The target was a WG repeat-containing protein from Flavobacteriales.

Target sequence: MKNLVVLTFVFFSQLFFAQYQKVYKYDEYNQGWALVKTSSGTFGFIDKQKKVIVQPIYSKIEKFGVLDGNFALVKTISDGYGLIDRFGKEVVPAIYSKIEKFDAVKKDWALVKSRTDHYGFLDRTGKEVIPATYTLEEIKAKFQ

Starting minibinder sequence: NKEQELLELMLQQYKYLLGPIIEYYKEKIKEYKEKGMKKVLKHLKENAKAAAKDYIERIKELIKSPLIKEENKKKGKEVIKEFEDLMKEN

Predicted starting complex, target first:
């Protein structure tokens, strides 16, 4: 049994179609994508066929290449940070209060801060290679 | 009206907001339990509760609204129960 807990397309025709307050230019974030803003002030992406690529659940979406070439930092309306990839998949769930740039502290890892102010590291697959259970001082002691 | 549409959108999207969090912590709880890492597991559970608290509190607020249909109140209650049951697992 490996059903997605979230029925990713339960929101298609059964749901109201999101009323886009604004549709931005294509190709500014990723080729073939247009940023969209709902009337609730949340952001997502559609493709050139107007198909939803990224569900409009984010209060903020950074451009790809800022944190890492393959990811864009996203923030949900609940103030959690996560990462989406260039295919529109939320590779890192929006559970962190902060996600830092990859390679800054250790190659191929990104320092993350949990919502209980504990630190750990993600790898580029989105896995917590160091659980976010350490204080900053403990992380500094482990990684110089 | 835009406020009604916003509440309905947010309620319909709670699975996208909460589902990935639930799946992530279910997977990690299982992994660390299998590895016998009790102290790390305890911290993970505390972090999971903190990370989901705002989402759960928001759902609890939404289902109190007179603008929300009974069907969606039921869905909200089911999501709350699923999370709370997850936090009780050993």

Every structure and every change in binding described here was computed, and none was measured.

The first candidate put glutamate in place of the binder's Gln13 and lysine in place of Ala51, and was expected to bind far less avidly than the starting design, our initial reference. Gln13, on helix 1, had rested against target Ile57, and Ala51, on helix 2, against target Ile95. Afterwards the binder could not be placed reliably. Charges beside those greasy side chains may have been costly, but either replacement could have been responsible.

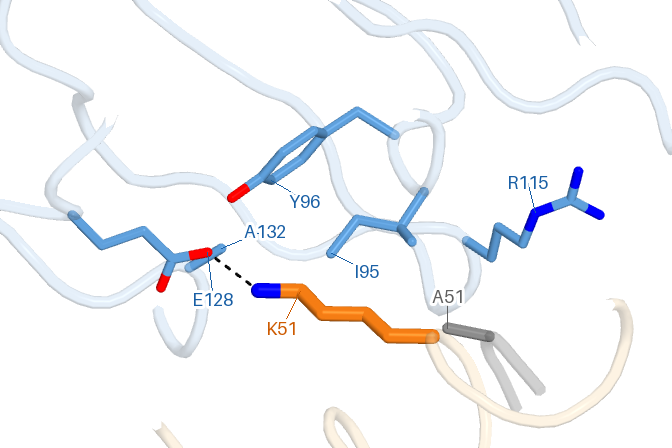
Lysine in place of Ala51 near target Ile95 and Tyr96, with the old side chain gray, the new one orange and target residues blue. Dashes in these pictures mark polar contacts in a single prediction; the discussion ignores those that don't recur across predictions.

The variant with tyrosine in place of Asn47 was predicted to be a far weaker binder than the reference. This helix 2 asparagine had only grazed target Ser114, Arg115 and Thr116, yet with tyrosine no trustworthy complex emerged. Perhaps there was too little room for so long a side chain.

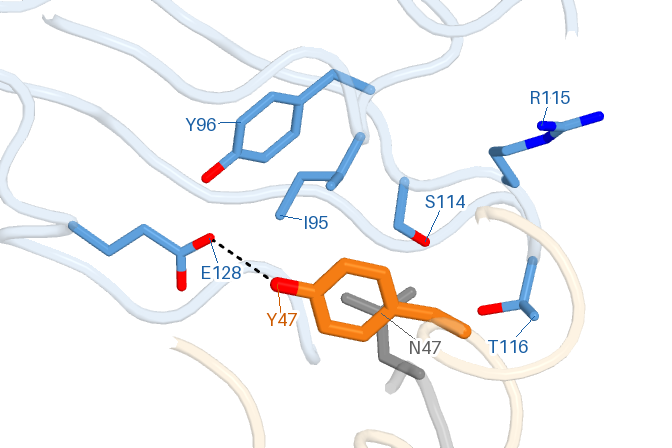
Tyrosine in place of Asn47, beside target Ser114, Arg115 and Thr116.

Asparagine in place of Leu9, with tyrosine in place of Ile21, made little difference to modelled binding. On helix 1, position 9 lost its faint contact with target Ser40, while the tyrosine lay against target Ile95 as isoleucine had. The binder shifted: its Tyr14 met target Ile77 and its Asp54 hydrogen-bonded to target Ser78, but its Tyr24 lost a hydrogen bond to target Glu128. Gains and losses may have cancelled, and the reference stayed.

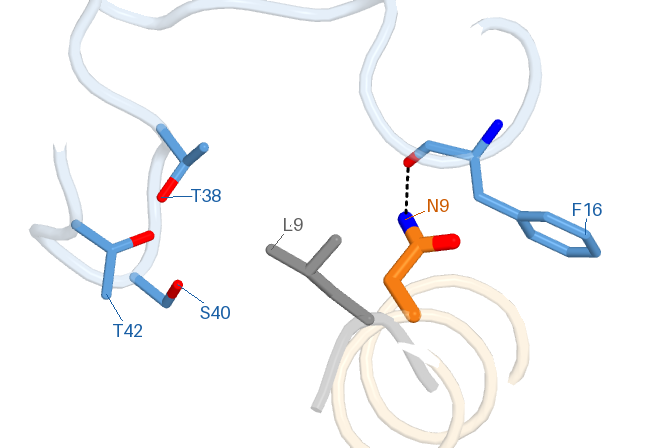
Asparagine in place of Leu9, near target Thr38, Ser40 and Thr42.

According to the prediction, phenylalanine in place of Gln13, with histidine in place of Tyr32, gave much worse binding than the reference. Both sat on helix 1, Gln13 against target Ile57 and Tyr32 just reaching target Glu128 and Pro131. The new arrangement was too uncertain to interpret, so the blame could not be divided.

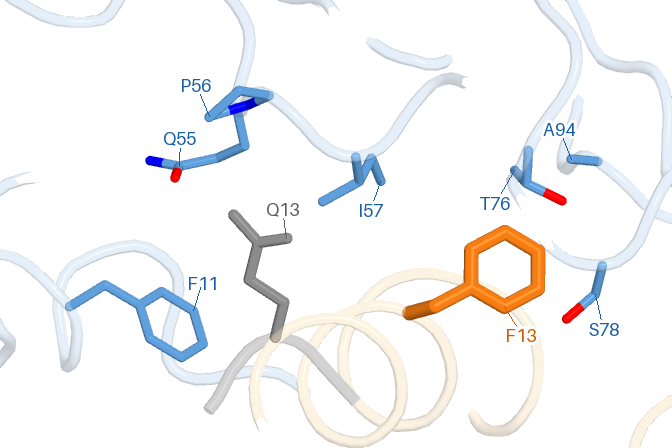
Phenylalanine in place of Gln13, overlaid on the reference pose near target Pro56 and Ile57.

The mutant with lysine in place of Tyr24 was expected to hold the target far less tightly than the reference. This helix 1 tyrosine had laid its ring on target Pro93 and Ile95 and hydrogen-bonded to target Glu128. You might imagine lysine pairing with that glutamate, but no dependable binding mode appeared. The ring's broad nonpolar face was probably what lysine could not supply.

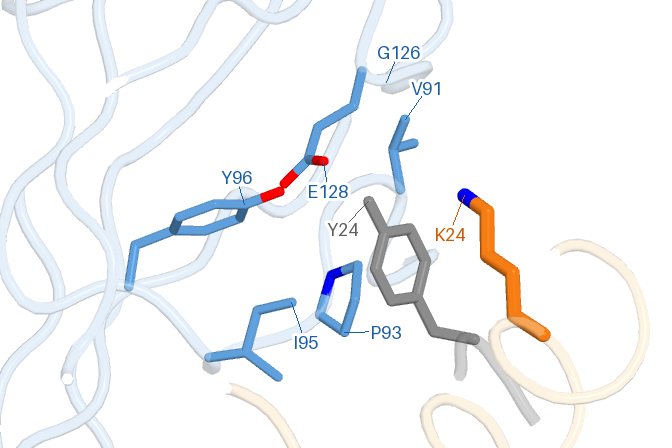
Lysine in place of Tyr24, overlaid on the reference pose near target Pro93, Ile95 and Glu128.

With tryptophan in place of both Tyr16 and Ile21, the next candidate was a weaker predicted binder than the reference. Along helix 1, Tyr16 had covered target Gln55 and Ile57, and Ile21 had met target Ile95. The bulky new rings may have crowded the interface, though the binder's position was too doubtful to tell where.

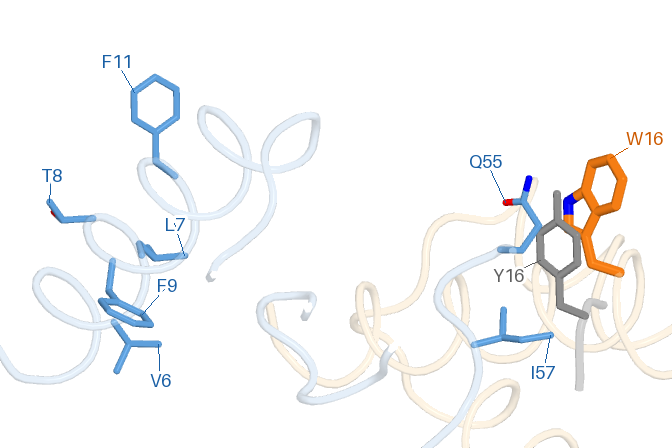
Tryptophan in place of Tyr16, near target Phe11, Gln55 and Ile57.

Aspartate in place of Glu8 made computed binding far stronger, and this candidate became the reference. Neither side chain, on helix 1, kept in contact with the target, but the binder settled differently. Its Tyr14 now leaned on target Ile77, and its Asn47 hydrogen-bonded to target Thr116 and the backbone of Ala132, while its Gln13 left target Ile57. The new contacts may account for the gain, but they do not explain how shortening an acid outside the interface brought it about.

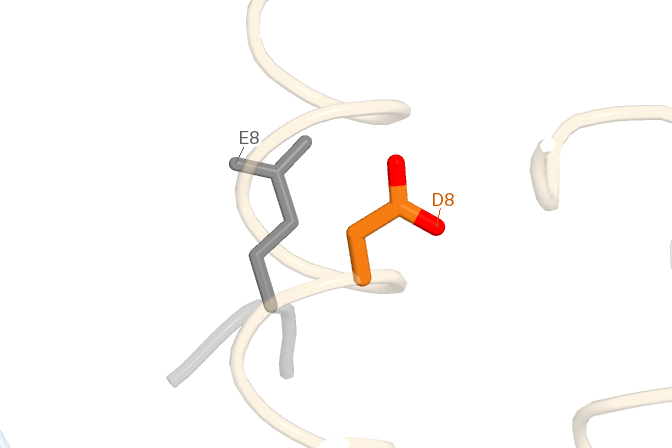
Aspartate in place of Glu8, with no target residue near enough to draw.

By the prediction, the variant with leucine in place of Val79 bound much like the reference, and it was not kept. One nonpolar side chain had replaced another on helix 3, and neither engaged the target consistently.

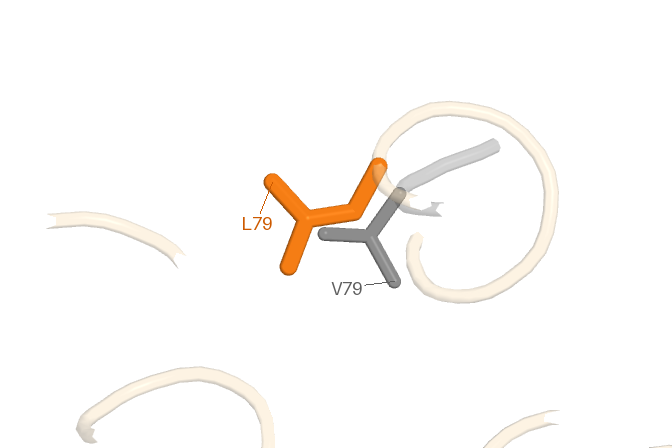
Leucine in place of Val79, with no target residue in range.

The mutant with tryptophan in place of Ala50 was expected to bind less avidly than the reference. The alanine, on helix 2, had nestled against target Arg115, whereas tryptophan lay on target Thr116. A small side chain may let the helix sit more comfortably against this loop.

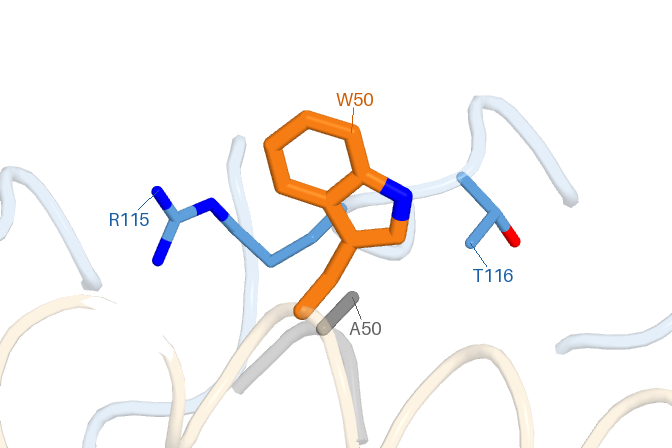
Tryptophan in place of Ala50, beside target Arg115 and Thr116.

The candidate with arginine in place of Lys2 and proline in place of Glu46 was modelled as a much weaker binder than the reference. Lys2, on helix 1, had no lasting target partner, and Glu46 had merely brushed target Thr116. The variant found no convincing placement. Proline, which lacks the backbone hydrogen that a helix relies on, may have disrupted helix 2, although it was not tried alone.

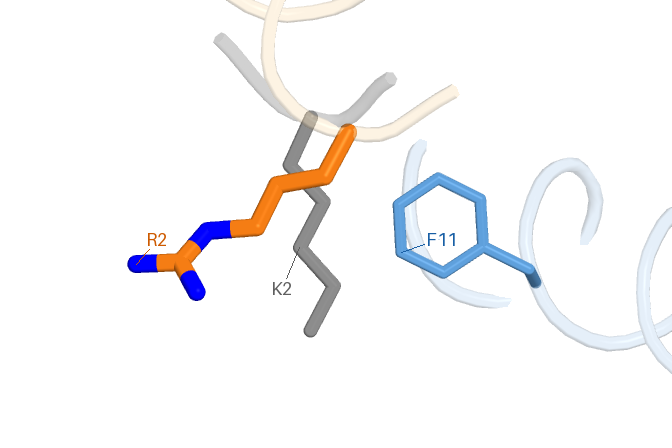
Arginine in place of Lys2, overlaid on the reference pose, with target Phe11.

Methionine in place of Lys15, together with threonine in place of Leu17, made predicted binding stronger, and both helix 1 replacements entered the reference. Position 15 had no regular target contact before or after, and threonine only skimmed target Ile57 and Thr76, where leucine had packed. But the binder moved, bringing its Leu6 onto target Ser39 and its Gln13 into hydrogen bonds with target Thr38 and Thr42. The smaller threonine might have allowed that movement, though neither replacement could be credited separately.

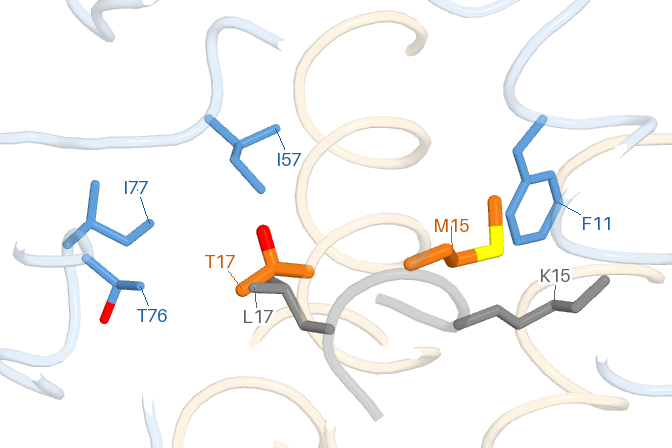
Threonine in place of Leu17 and methionine in place of Lys15, with target Phe11, Ile57, Thr76 and Ile77.

According to the prediction, the candidate with asparagine in place of Pro20 and leucine in place of Glu27 bound about as well as the reference. On helix 1, position 20 traded glancing contacts with target Glu90 and Pro93 for a hydrogen bond to that glutamate, while position 27 stayed unengaged. Binder Asp54 gained a hydrogen bond to target Ser78, but binder Ile21 and Tyr55 came away from target Ile95 and Thr76, respectively. Lost packing seemingly offset the polar gains, and neither replacement was kept.

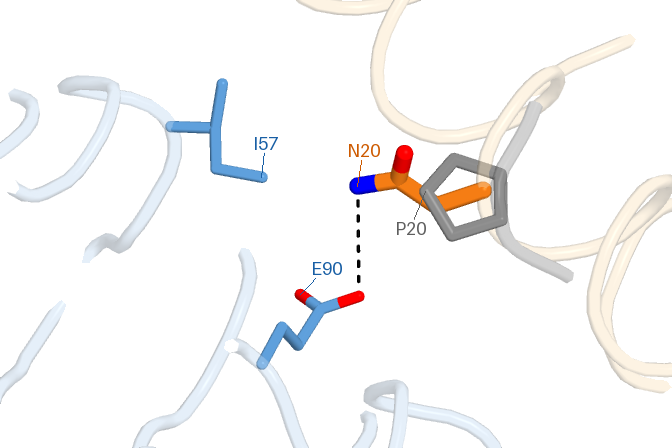
Asparagine in place of Pro20, near target Ile57 and Glu90.

The mutant with histidine in place of Asn47 was expected to bind much as the reference did, and was set aside. Histidine preserved the hydrogen bonds to target Thr116 and the Ala132 backbone, lost the one to target Ser114, and pressed against each of those residues. Elsewhere, binder Val40 reached target Thr133, and binder Tyr55 lost its packing with target Thr76. Histidine's compact polar ring probably mimicked asparagine better than tyrosine had, although tyrosine was tried on an earlier reference.

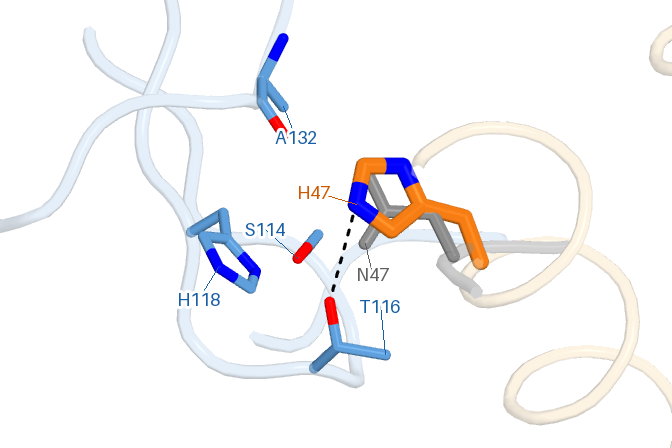
Histidine in place of Asn47, among target Ser114, Thr116, His118 and Ala132.

The variant with phenylalanine in place of Tyr25 was essentially no different in computed binding, so the reference stood. Either ring reached from helix 1 to target Ile95, suggesting that the hydroxyl added little.

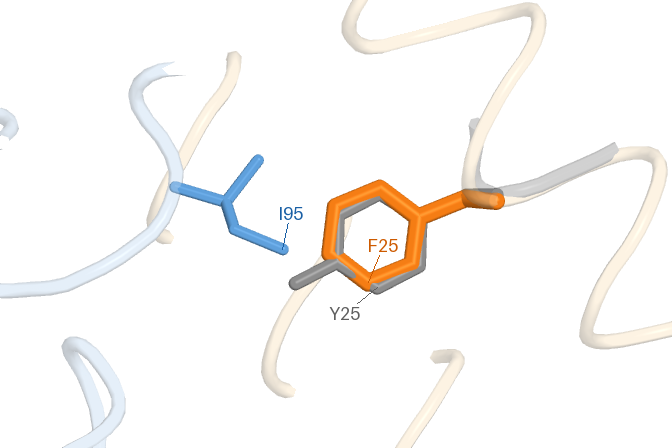
Phenylalanine in place of Tyr25, beside target Ile95.

Asparagine in place of Gln12 left modelled binding about the same and was not adopted. The shorter helix 1 side chain scarcely reached target Leu15, on which glutamine had rested, so that contact probably carried little weight.

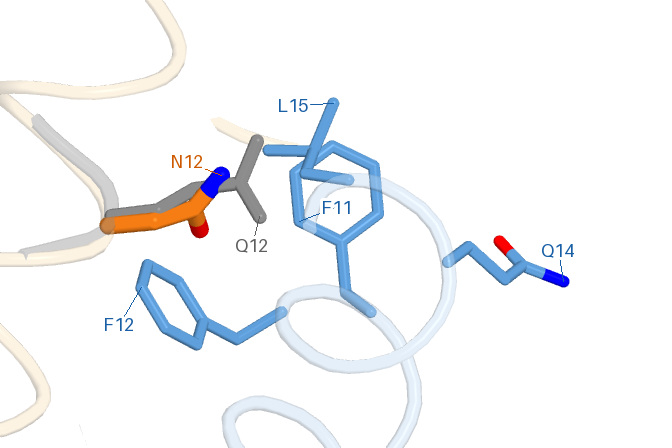
Asparagine in place of Gln12, near target Phe11, Phe12 and Leu15.

In the prediction, the candidate with valine in place of Glu82 bound about as tightly as the reference. From helix 3, valine met target Asn3, whereas glutamate had had no settled partner. The added contact brought no evident benefit, and glutamate stayed.

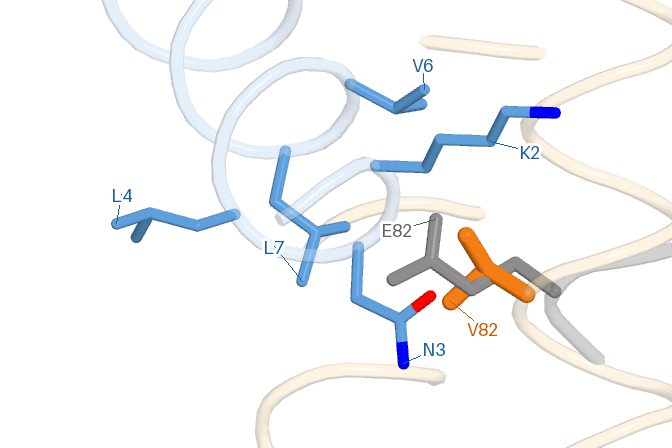
Valine in place of Glu82, near target Asn3, Leu4 and Leu7.

The mutant with alanine in place of Glu46 and aspartate in place of Glu71 was expected to bind roughly as the reference did, and went no further. Position 46 still lightly touched target Thr116, and position 71, on helix 3, remained outside the interface. The charge at 46 thus seemed dispensable, which fitted the idea that proline had troubled the backbone.

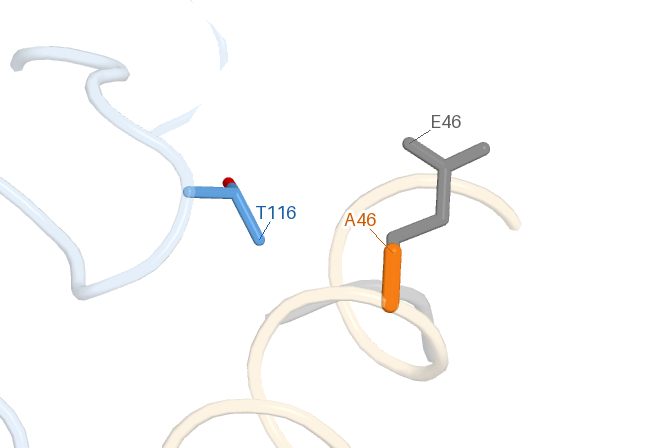
Alanine in place of Glu46, beside target Thr116.

The variant with serine in place of Tyr16 was predicted to be about as good a binder as the reference, which was retained. Tyrosine had by now been lying against target Phe12 and Gln55, while serine made only slight contact with target Phe12 and Ile57. In this pose, the ring was apparently optional.

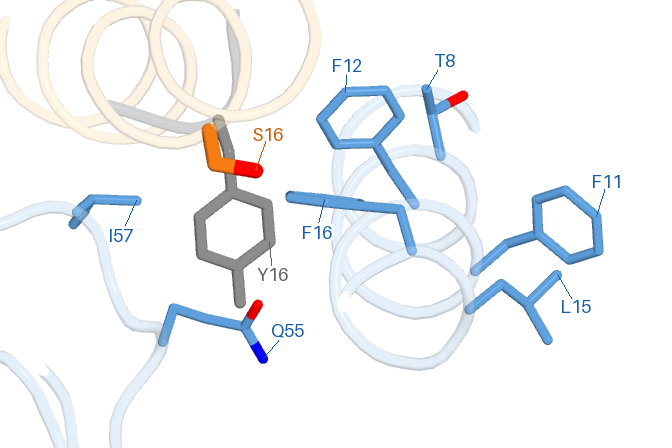
Serine in place of Tyr16, near target Phe12, Gln55 and Ile57.

Leucine in place of Met15 made no real difference to computed binding and was not carried forward. Leucine found target Phe12, where methionine had made no persistent contact, but this hydrophobic pairing seemed to add little.

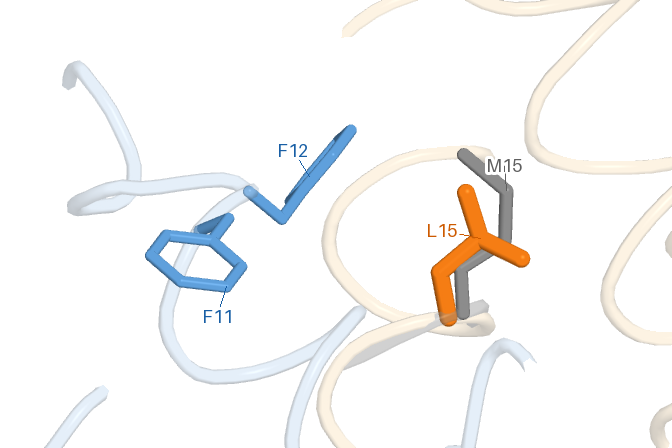
Leucine in place of Met15, near target Phe11 and Phe12.

The best design overall, then, carried aspartate in place of Glu8, methionine in place of Lys15 and threonine in place of Leu17. Its complex was modelled with confidence, and it was predicted to bind far better than the start.

Its sequence was: NKEQELLDLMLQQYMYTLGPIIEYYKEKIKEYKEKGMKKVLKHLKENAKAAAKDYIERIKELIKSPLIKEENKKKGKEVIKEFEDLMKEN

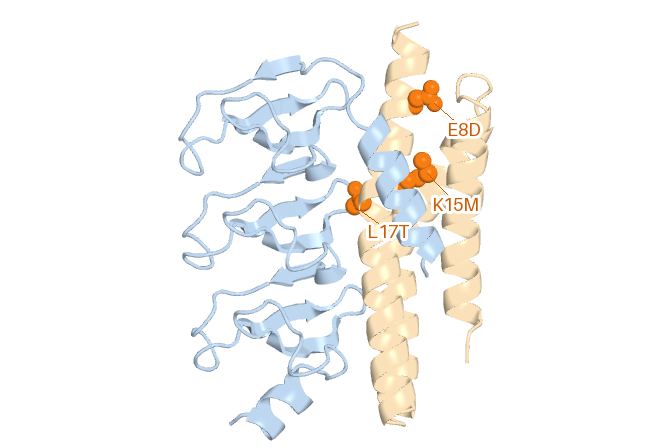
The whole final complex, with the target pale blue, the binder pale orange and the side chains that differ from the start as orange spheres.

So what did this target want from a binder? The predictions favored a nonpolar face around target Ile95, built from binder Ile21, Tyr24, Tyr25 and Ala51. They preferred tyrosine to lysine at 24, where the ring also covered target Pro93, and accepted either tyrosine or phenylalanine at 25. Binder Tyr14, Tyr55 and Arg58 gathered around target Ile77, though those positions were never varied.

On either side, the predictions favored modestly sized side chains able to form hydrogen bonds. Binder Gln13 bonded to target Thr38, Ser40, Thr42 and the Pro56 backbone, while asparagine or histidine at binder position 47 suited target Thr116 and the Ala132 backbone. The favored pose came with binder Asp8 and the pairing of Met15 with Thr17, although these residues made little contact themselves. Extra packing on target Asn3 or Phe12 earned nothing apparent.

What the predictions argued against was tyrosine at binder position 47, tryptophan where the small Ala50 sat, and lysine at 24. Less certainly, because the replacements came in pairs, they also warned against glutamate or phenylalanine at 13, lysine at 51, tryptophans at both 16 and 21, and proline within helix 2.